# Side-chain changes in a minibinder designed against RecX

Target, the regulatory protein RecX from Chlorobiaceae: MSDSDTRKALNRAIGYLGIREHSRQEIRGKLKRNGFSDETIEKVLERLDTLNLLDDLSFARNFIRSRTRVKPSGLYKLRYELRQKGVPDDIAEEALREYDSAAQCLNAALKKMPFLKGDQEHRRKKLHTHLVNRGFDSQTIRQTLDELLTN

Starting binder, 82 residues: SLRRLLERAARNFTEETYDAVRRAIRRAGLTKDDLDDEDLRYLVLFKRAYRAAVGGIEDPFDEDSPALQAALRAFDSLFDDD

Co-folded model of the target and the binder:
Amino acid sequence: MSDSDTRKALNRAIGYLGIREHSRQEIRGKLKRNGFSDETIEKVLERLDTLNLLDDLSFARNFIRSRTRVKPSGLYKLRYELRQKGVPDDIAEEALREYDSAAQCLNAALKKMPFLKGDQEHRRKKLHTHLVNRGFDSQTIRQTLDELLTN
Amino acid sequence: SLRRLLERAARNFTEETYDAVRRAIRRAGLTKDDLDDEDLRYLVLFKRAYRAAVGGIEDPFDEDSPALQAALRAFDSLFDDD
């Protein structure tokens, strides 16, 4: 079919994919914001699948690596962000299978500790809140705080 | 044999492999509409290699980065025939 809109949308998506991997939902969203119809977008997504240019698992792994390179993050935050990118939950869990949440939590705590003031109980409470905000689970936080703040 | 040149540049990005791609596109007057599906795949890989080689782009998920935007504009000029 000579579908001028489909070719234009495909070229636009190729441009995005050349920057980095994208989730299927990211491509859908970017093409929709540029005014392409849902029918055109689905044709493009099918063609990109045939070309092996869409891989939500590979995307999730790259996203996790990029997000955590500078700023340690917990599993709750990463799961939330992957869901917002449209990554199916089972794929997100696969991407996180070997993620070392304990090491990330320790790293987050060590980066925050120099900026905390007060006695040990006050610092523990502030550190706990910080780690919750970074998306770490209660058991991981407890283990980290027990290791860093015994004595 | 644009596909072969794209594949070579994507696998080993150097000034020489980049220039070979650029010259082939310009010599033939190619646009993205002239590329078949397999060429598009290698174009994606070539663009990522180009971005990595330009440097100064620490987070490709930060799409507002000036370095990333400059690299994108320079790459798009390879096909600027209008």

The site was mostly helical. At one end, the target's Arg7 and Asn11 met the loop before the binder's third helix. That helix lay across a nonpolar surface formed by the target's Leu10, Ile14, Leu17, Leu51 and Leu53, and continued past Gly18. The binder's next loop reached the target's Arg20, Lys30, Phe59 and Phe63, while its fourth helix rested against the target's Ile19.

All structures and all gains or losses in binding were computed, and none was checked by experiment. Each step was compared with the baseline, the best design up to that point, beginning with the starting binder.

## Step 1: p.Asp33Glu + p.Val44Ile + p.Arg48Leu + p.Glu58Asp

The calculation strongly disfavored this set, and the binder could no longer be placed reliably. Three changes were conservative, but leucine replaced the binder's Arg48, which had hydrogen-bonded to the target's Leu17 backbone. A hydrocarbon side chain cannot do that, although the loss could not be assigned to any one change.

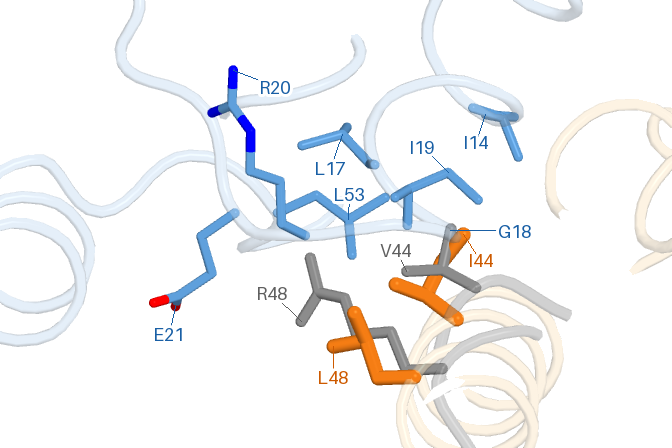
The binder's p.Arg48Leu and p.Val44Ile near the target's Ile14, Leu17 and Gly18, with old side chains gray, new ones orange and target residues blue. Each close-up shows one of several predicted models, with close polar atoms joined by dashes; only those that persist from model to model count as bonds in the text.

## Step 2: p.Phe61Tyr

The calculation was indifferent to p.Phe61Tyr, so it was not retained. Like phenylalanine, this loop tyrosine sat against the target's Arg20, Phe59, Phe63 and Ser66. Contact with the target's Asn62 disappeared, as did the binder's Asp59 hydrogen bond to Ser66, but preserving the ring apparently sufficed.

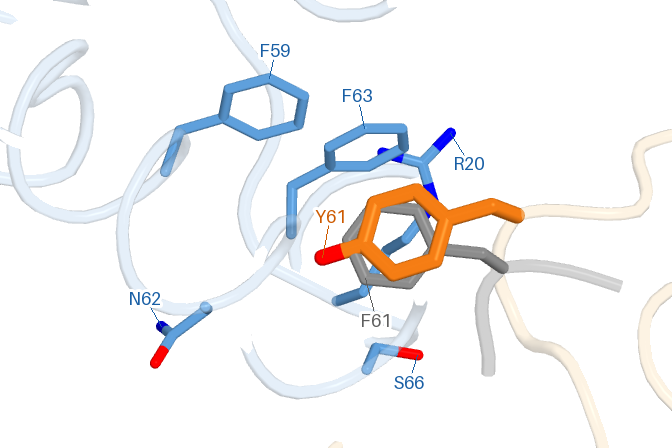
The binder's p.Phe61Tyr with the target's Arg20, Phe59, Asn62, Phe63 and Ser66.

## Step 3: p.Leu40Ile

This change in the third helix was disfavored. Leucine had bridged the target's Leu10 and Ile14, whereas isoleucine reached only Ile14. The binder's Val44 also lost Ile14, and its Leu35 lost a backbone hydrogen bond to the target's Arg7. The altered shape probably loosened the local fit, with nothing gained in return.

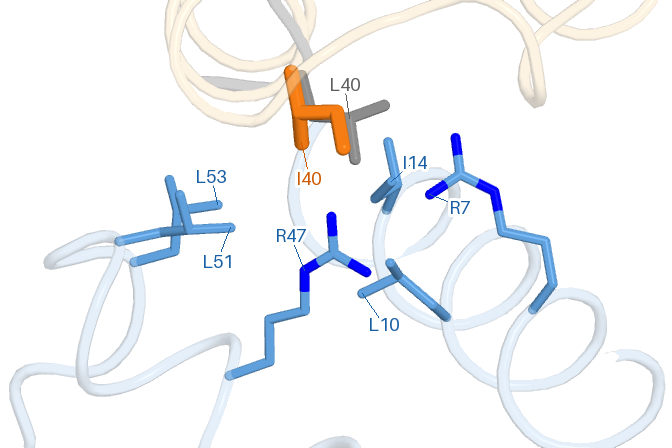
The binder's p.Leu40Ile among the target's Arg7, Leu10, Ile14 and Leu51.

## Step 4: p.Lys32Pro + p.Glu38Gln + p.Arg41Phe + p.Glu63Arg

These changes were heavily disfavored, leaving no dependable model of the complex. The binder's Glu63 had formed salt bridges with the target's Arg20 and Lys30, which arginine would be expected to repel. Phenylalanine also could not reproduce the hydrogen bond from the binder's Arg41 to the target's Leu51 backbone. Either could have contributed, as could the loop proline.

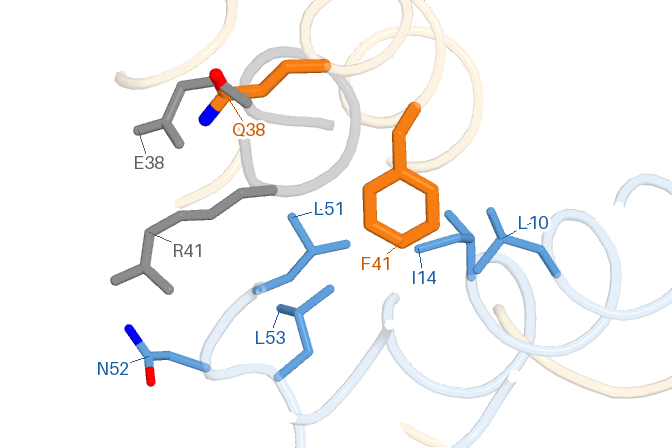
The binder's p.Arg41Phe and p.Glu38Gln near the target's Leu51, Asn52 and Leu53, with the variant superimposed on the earlier design's pose.

## Step 5: p.Val44Asn

On its own, p.Val44Asn was strongly disfavored by the calculation, and the binding mode became uncertain. This third-helix valine had nestled among the target's Ile14, Leu17 and Leu53. Asparagine is similar in size, but burying its amide among hydrocarbons would cost hydrogen bonds to water, which likely explained the result.

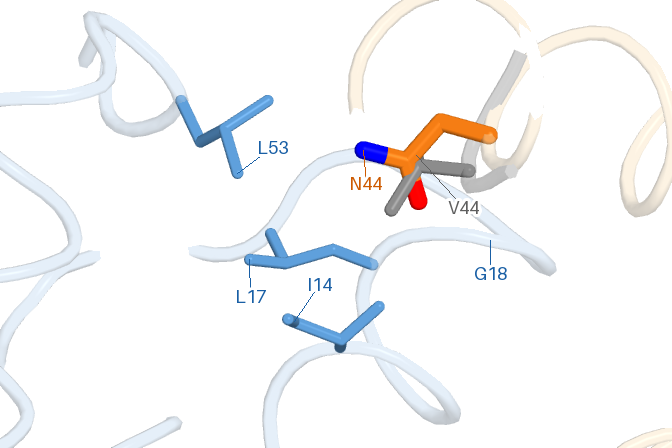
The binder's p.Val44Asn beside the target's Ile14, Leu17, Gly18 and Leu53.

## Step 6: p.Asp33His + p.Arg41Tyr + p.Arg48Glu + p.Glu63Arg

The calculation disfavored this combination by a wide margin and found no convincing placement. It removed the acids that paired with the target's Arg7, Arg20 and Lys30, along with two arginines that bonded to the target backbone. The new Glu48 would also have faced the target's Glu21. These possible causes could not be separated.

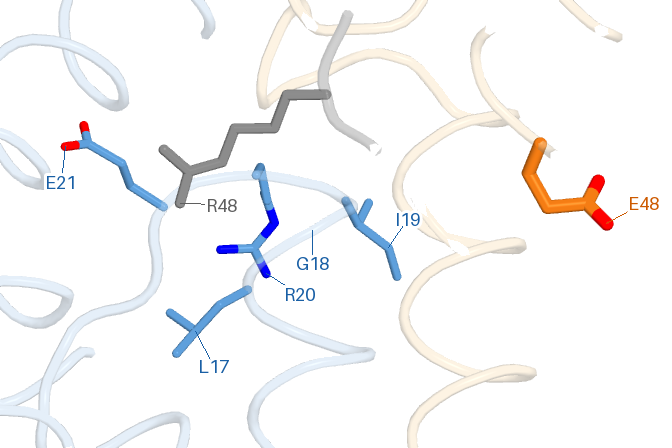
The binder's p.Arg48Glu near the target's Leu17, Gly18 and Glu21, with the variant overlaid on the earlier design's pose.

## Step 7: p.Asp34Tyr

The single change p.Asp34Tyr was sharply disfavored, with no trustworthy complex predicted. The binder's Asp34 had only grazed the target's Arg7, so its contacts did not explain so large an effect. A bulky ring may have disturbed the loop's conformation.

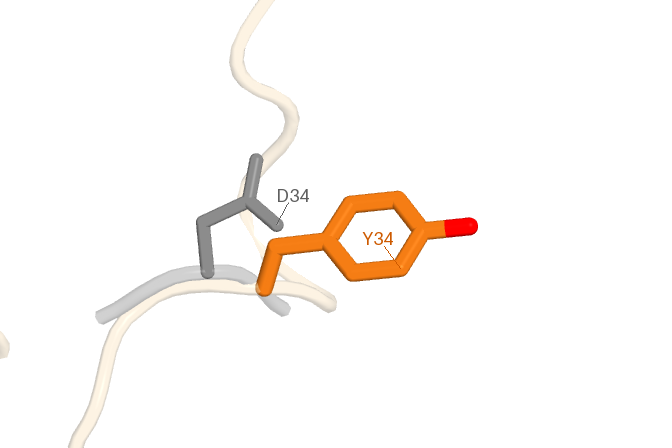
The binder's p.Asp34Tyr, with no target residue near enough to be drawn.

## Step 8: p.Arg48Phe

This third-helix change was strongly disfavored, and the binder's position was left unresolved. Its Arg48 had hydrogen-bonded to the backbone of the target's Leu17, made a main-chain bond with Gly18, and lain against Gly18 and Glu21. A rigid ring without a hydrogen-bond donor probably suited that exposed backbone poorly.

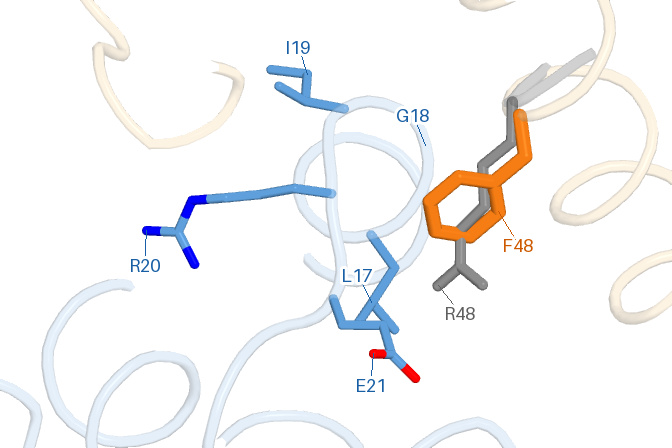
The binder's p.Arg48Phe against the target's stretch from Leu17 to Glu21.

## Step 9: p.Pro60Glu

The calculation neither favored nor disfavored p.Pro60Glu, and proline stayed. Glutamate kept the loop's contact with the target's Arg20 and added a hydrogen bond to its Asn62. That bond brought no net benefit, perhaps because the loop also became more flexible.

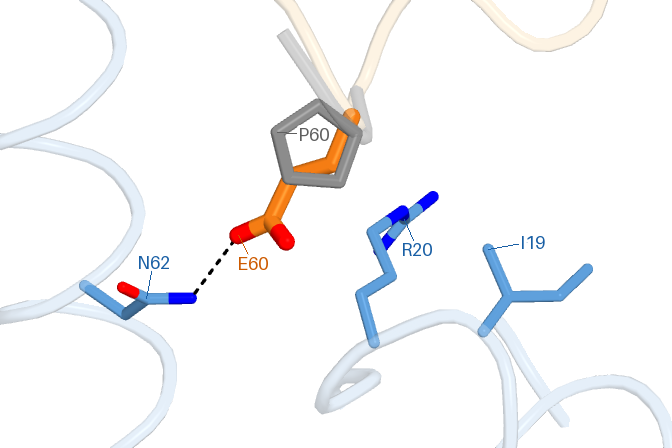
The binder's p.Pro60Glu with the target's Ile19, Arg20 and Asn62.

## Step 10: p.Arg41Ser + p.Pro60Gln + p.Glu63Leu + p.Leu72Ser

Together these were severely disfavored, and no reliable arrangement emerged. Leucine could not replace the binder's Glu63 salt bridges to the target's Arg20 and Lys30. The serines shortened side chains that had reached the target's Leu51 backbone and Ile19. The damage may therefore have been spread across the interface.

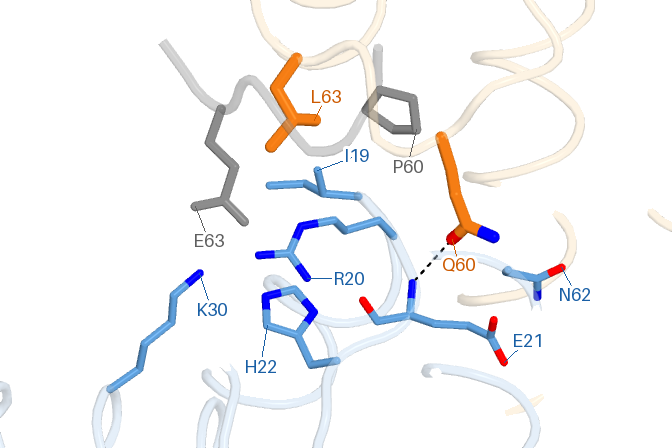
The binder's p.Pro60Gln and p.Glu63Leu near the target's Arg20, Lys30 and Asn62.

## Step 11: p.Asp37Asn + p.Arg48Leu + p.Phe61Tyr + p.Leu68Met

This set was greatly disfavored by the calculation, which could not settle on a complex. Tyrosine had been neutral alone, so suspicion fell on the other changes. Asparagine removed the charge that paired the binder's Asp37 with the target's Arg47, position 48 again became nonpolar, and methionine reshaped a side chain facing the target's Ile19.

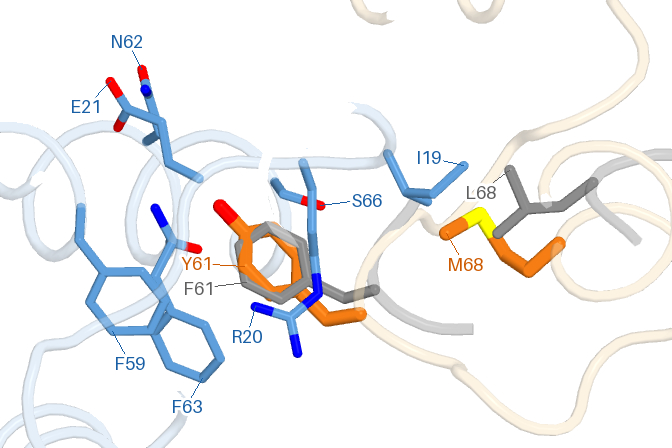
The binder's p.Phe61Tyr and p.Leu68Met with the target's Ile19, Arg20, Phe59 and Phe63.

## Step 12: p.Asp59Thr

The calculation disfavored p.Asp59Thr. The loop aspartate had hydrogen-bonded to the target's Ser66, while threonine made no persistent contact, and the binder's Pro60 lost touch with the target's Arg20. Since the Ser66 bond had vanished harmlessly in step 2, a shifted loop or the missing charge seemed the likelier cause.

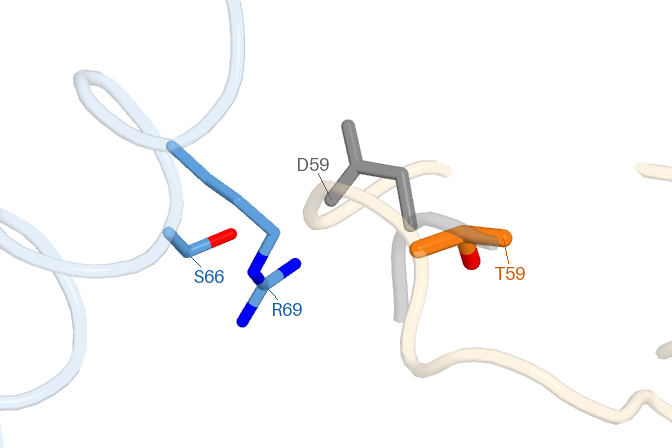
The binder's p.Asp59Thr near the target's Ser66 and Arg69.

## Step 13: p.Leu40Gly + p.Arg41Leu + p.Arg48Asn + p.Arg51Lys

These third-helix changes were strongly disfavored and gave no credible docking. Glycine removed the side chain covering the target's Leu10 and Ile14, and tends to destabilize helices. The three arginines had hydrogen-bonded to the target backbone at Leu51, Leu17 and Ile19, respectively. The individual costs remained unknown.

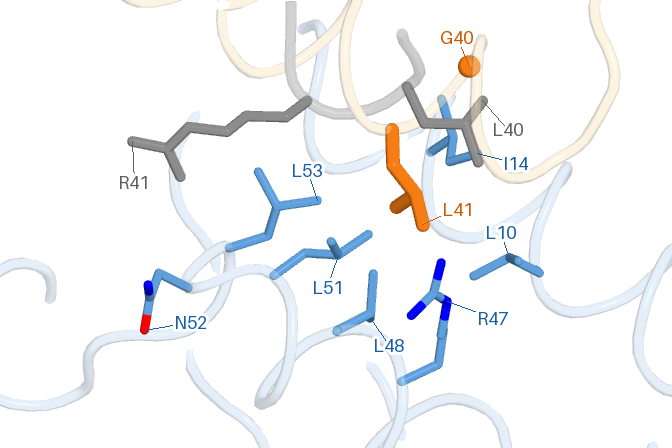
The binder's p.Arg41Leu and p.Leu40Gly near the target's Leu10, Ile14, Leu51 and Leu53.

## Step 14: p.Asp33Ala + p.Asp34Thr + p.Pro60Ala + p.Phe61Met

This group of loop changes was disfavored. Ala33 lost the aspartate's salt bridge to the target's Arg7 and hydrogen bond to Asn11, and the binder's Lys32 and Leu35 lost their backbone bonds to Arg7. In the other loop, Met61 kept the target's Phe63 and Ser66 but missed Arg20, Phe59 and Asn62, while Ala60 only brushed Arg20. Both ends of the interface appeared to loosen.

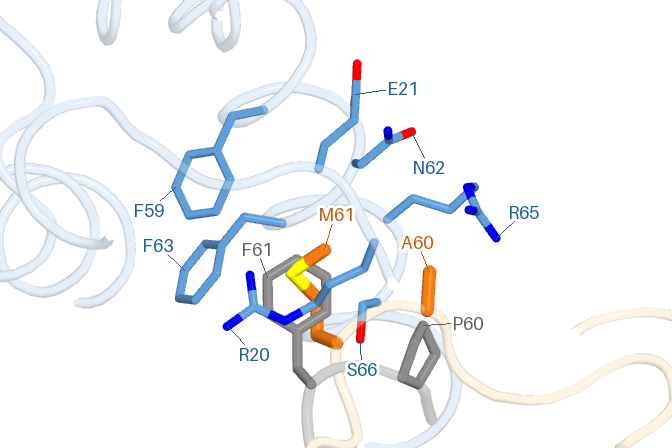
The binder's p.Phe61Met and p.Pro60Ala with the target's Arg20, Phe59, Phe63 and Ser66.

## Step 15: p.Lys32Met

The calculation favored p.Lys32Met, which became the new baseline. The loop lysine had contributed only a backbone hydrogen bond to the target's Arg7. Methionine kept that bond and laid its side chain against the target's Asn11 and Ile14. The gain plausibly came from extending the nonpolar interface, and perhaps from removing a positive charge near Arg7.

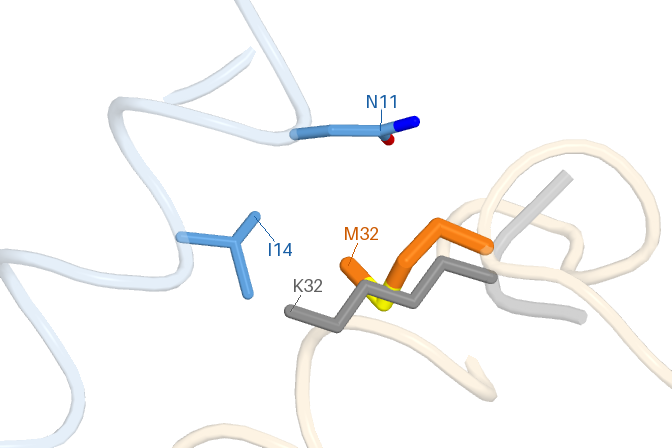
The binder's p.Lys32Met beside the target's Asn11 and Ile14.

## Step 16: p.Met32Tyr + p.Asp33Met + p.Val44Ile + p.Arg48Gln

Relative to the Met32 baseline, this set was disfavored. The binder's Tyr32 only skimmed the target, and Met33 gave up the polar bonds to the target's Arg7 and Asn11. Both Ile44 and Gln48 lost the target's Leu17, although Gln48 still lay against Gly18. New contacts, from the binder's Lys47 to the target's Ile14 and from its Leu72 to the target's Tyr16, evidently did not compensate.

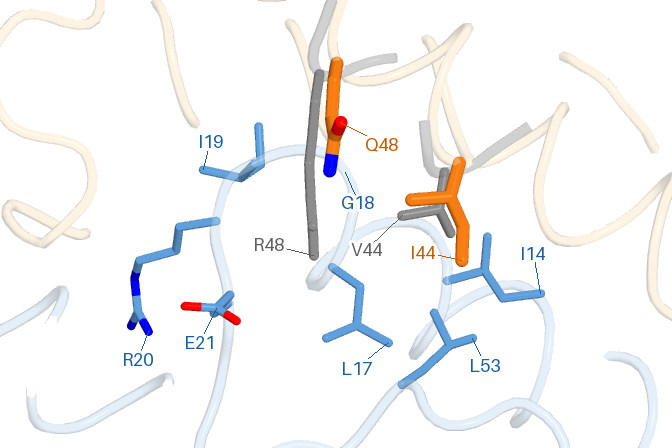
The binder's p.Val44Ile and p.Arg48Gln near the target's Ile14, Leu17, Gly18 and Leu53.

## Step 17: p.Thr17Ser + p.Ala28Glu + p.Leu40Val + p.Phe61Tyr

This combination was favored by the calculation, and all four changes joined Met32 in the baseline. Positions 17 and 28, in the binder's second helix, made no lasting target contact before or after. Tyr61 sat much as in step 2.

The binder's Val40 kept the target's Ile14 and exchanged Leu10 for Leu51. Its Met32 took over Leu10, giving up Ile14 and the backbone bond to Arg7. The binder's Leu43 and Arg41 gained packing against the target's Ile14 and Leu51, respectively, while its Val44 lost Leu17. Such repacking might explain why valine was accommodated here when isoleucine had been disfavored in step 3, but no single change could be credited.

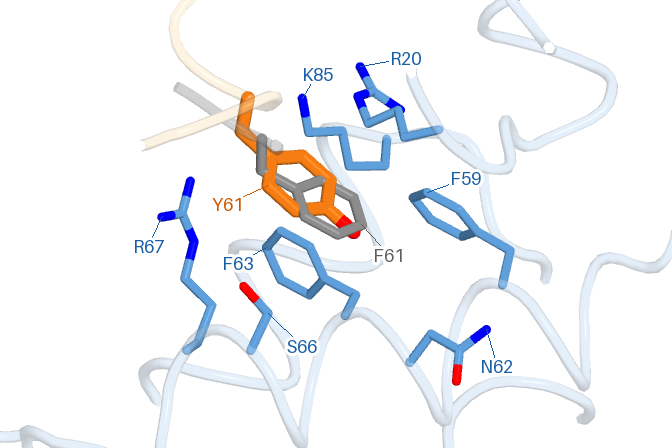
The binder's p.Phe61Tyr with the target's Arg20, Phe59, Phe63, Ser66, Arg67 and Lys85.

## Step 18: p.Tyr61Lys

The calculation heavily disfavored p.Tyr61Lys, and the predicted complex lost definition. The ring had rested against the target's Arg20, Phe59, Phe63 and Ser66. Lysine offered no broad face for those aromatic neighbors and would bring a positive charge close to Arg20, both likely penalties.

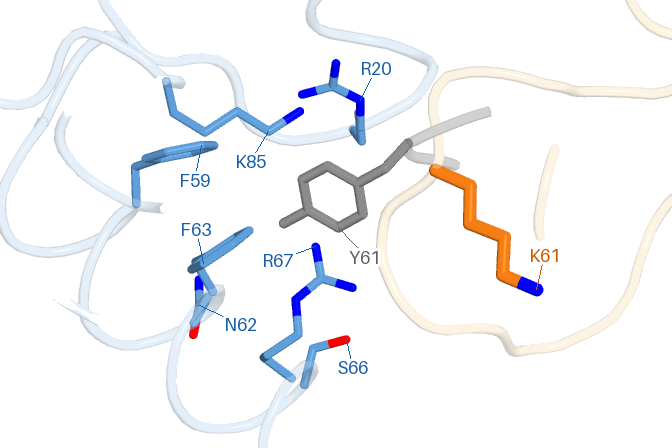
The binder's p.Tyr61Lys among the target's Arg20, Phe59, Phe63, Ser66, Arg67 and Lys85.

## The resulting design

The best design came from step 17 and carried p.Thr17Ser + p.Ala28Glu + p.Lys32Met + p.Leu40Val + p.Phe61Tyr. The calculation favored it strongly over the start and modelled its interface with confidence.

Final binder: SLRRLLERAARNFTEESYDAVRRAIRREGLTMDDLDDEDVRYLVLFKRAYRAAVGGIEDPYDEDSPALQAALRAFDSLFDDD

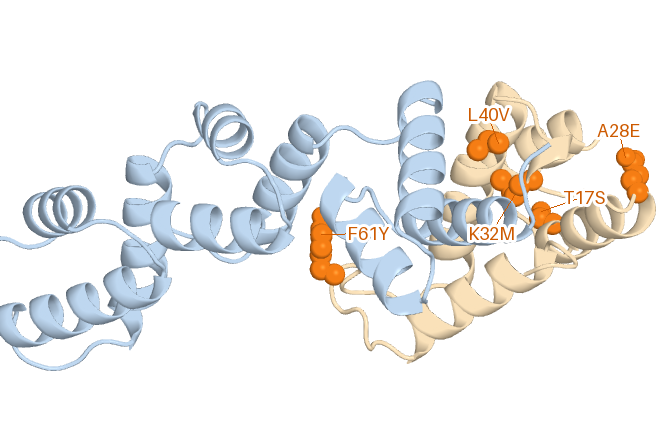
The whole final complex, with the target pale blue, the binder pale orange and side chains that differ from the start as orange spheres.

## What the predictions favored against RecX

The predictions favored nonpolar cover for the target's Leu10, Ile14, Leu51 and Leu53, supplied by the binder's Met32, Val40, Leu43 and Val44. Methionine at 32 was the only change favored in isolation, and the preference at 40 appeared to depend on its neighbors. The binder's position 61 was best served by an aromatic ring, phenylalanine or tyrosine, against the target's Arg20, Phe59 and Phe63. Its Leu68, Leu72 and Phe75 covered the target's Ile19.

Around these contacts, the final model paired binder acids with target bases: Asp33 with Arg7, Asp37 with Arg47, Asp59 with Arg67, Glu63 with Arg20 and Lys30, and Asp76 with Arg12. The binder's Arg41, Arg48 and Arg51 hydrogen-bonded to the target backbone. Among these acids and arginines, only Asp59 and Arg48 were changed alone, so the case for the others was less direct.

The clearest things to avoid in the binder were a polar amide at 44, lysine at 61, phenylalanine at 48 and tyrosine at 34. Threonine at 59 and, in the starting background, isoleucine at 40 carried smaller predicted penalties.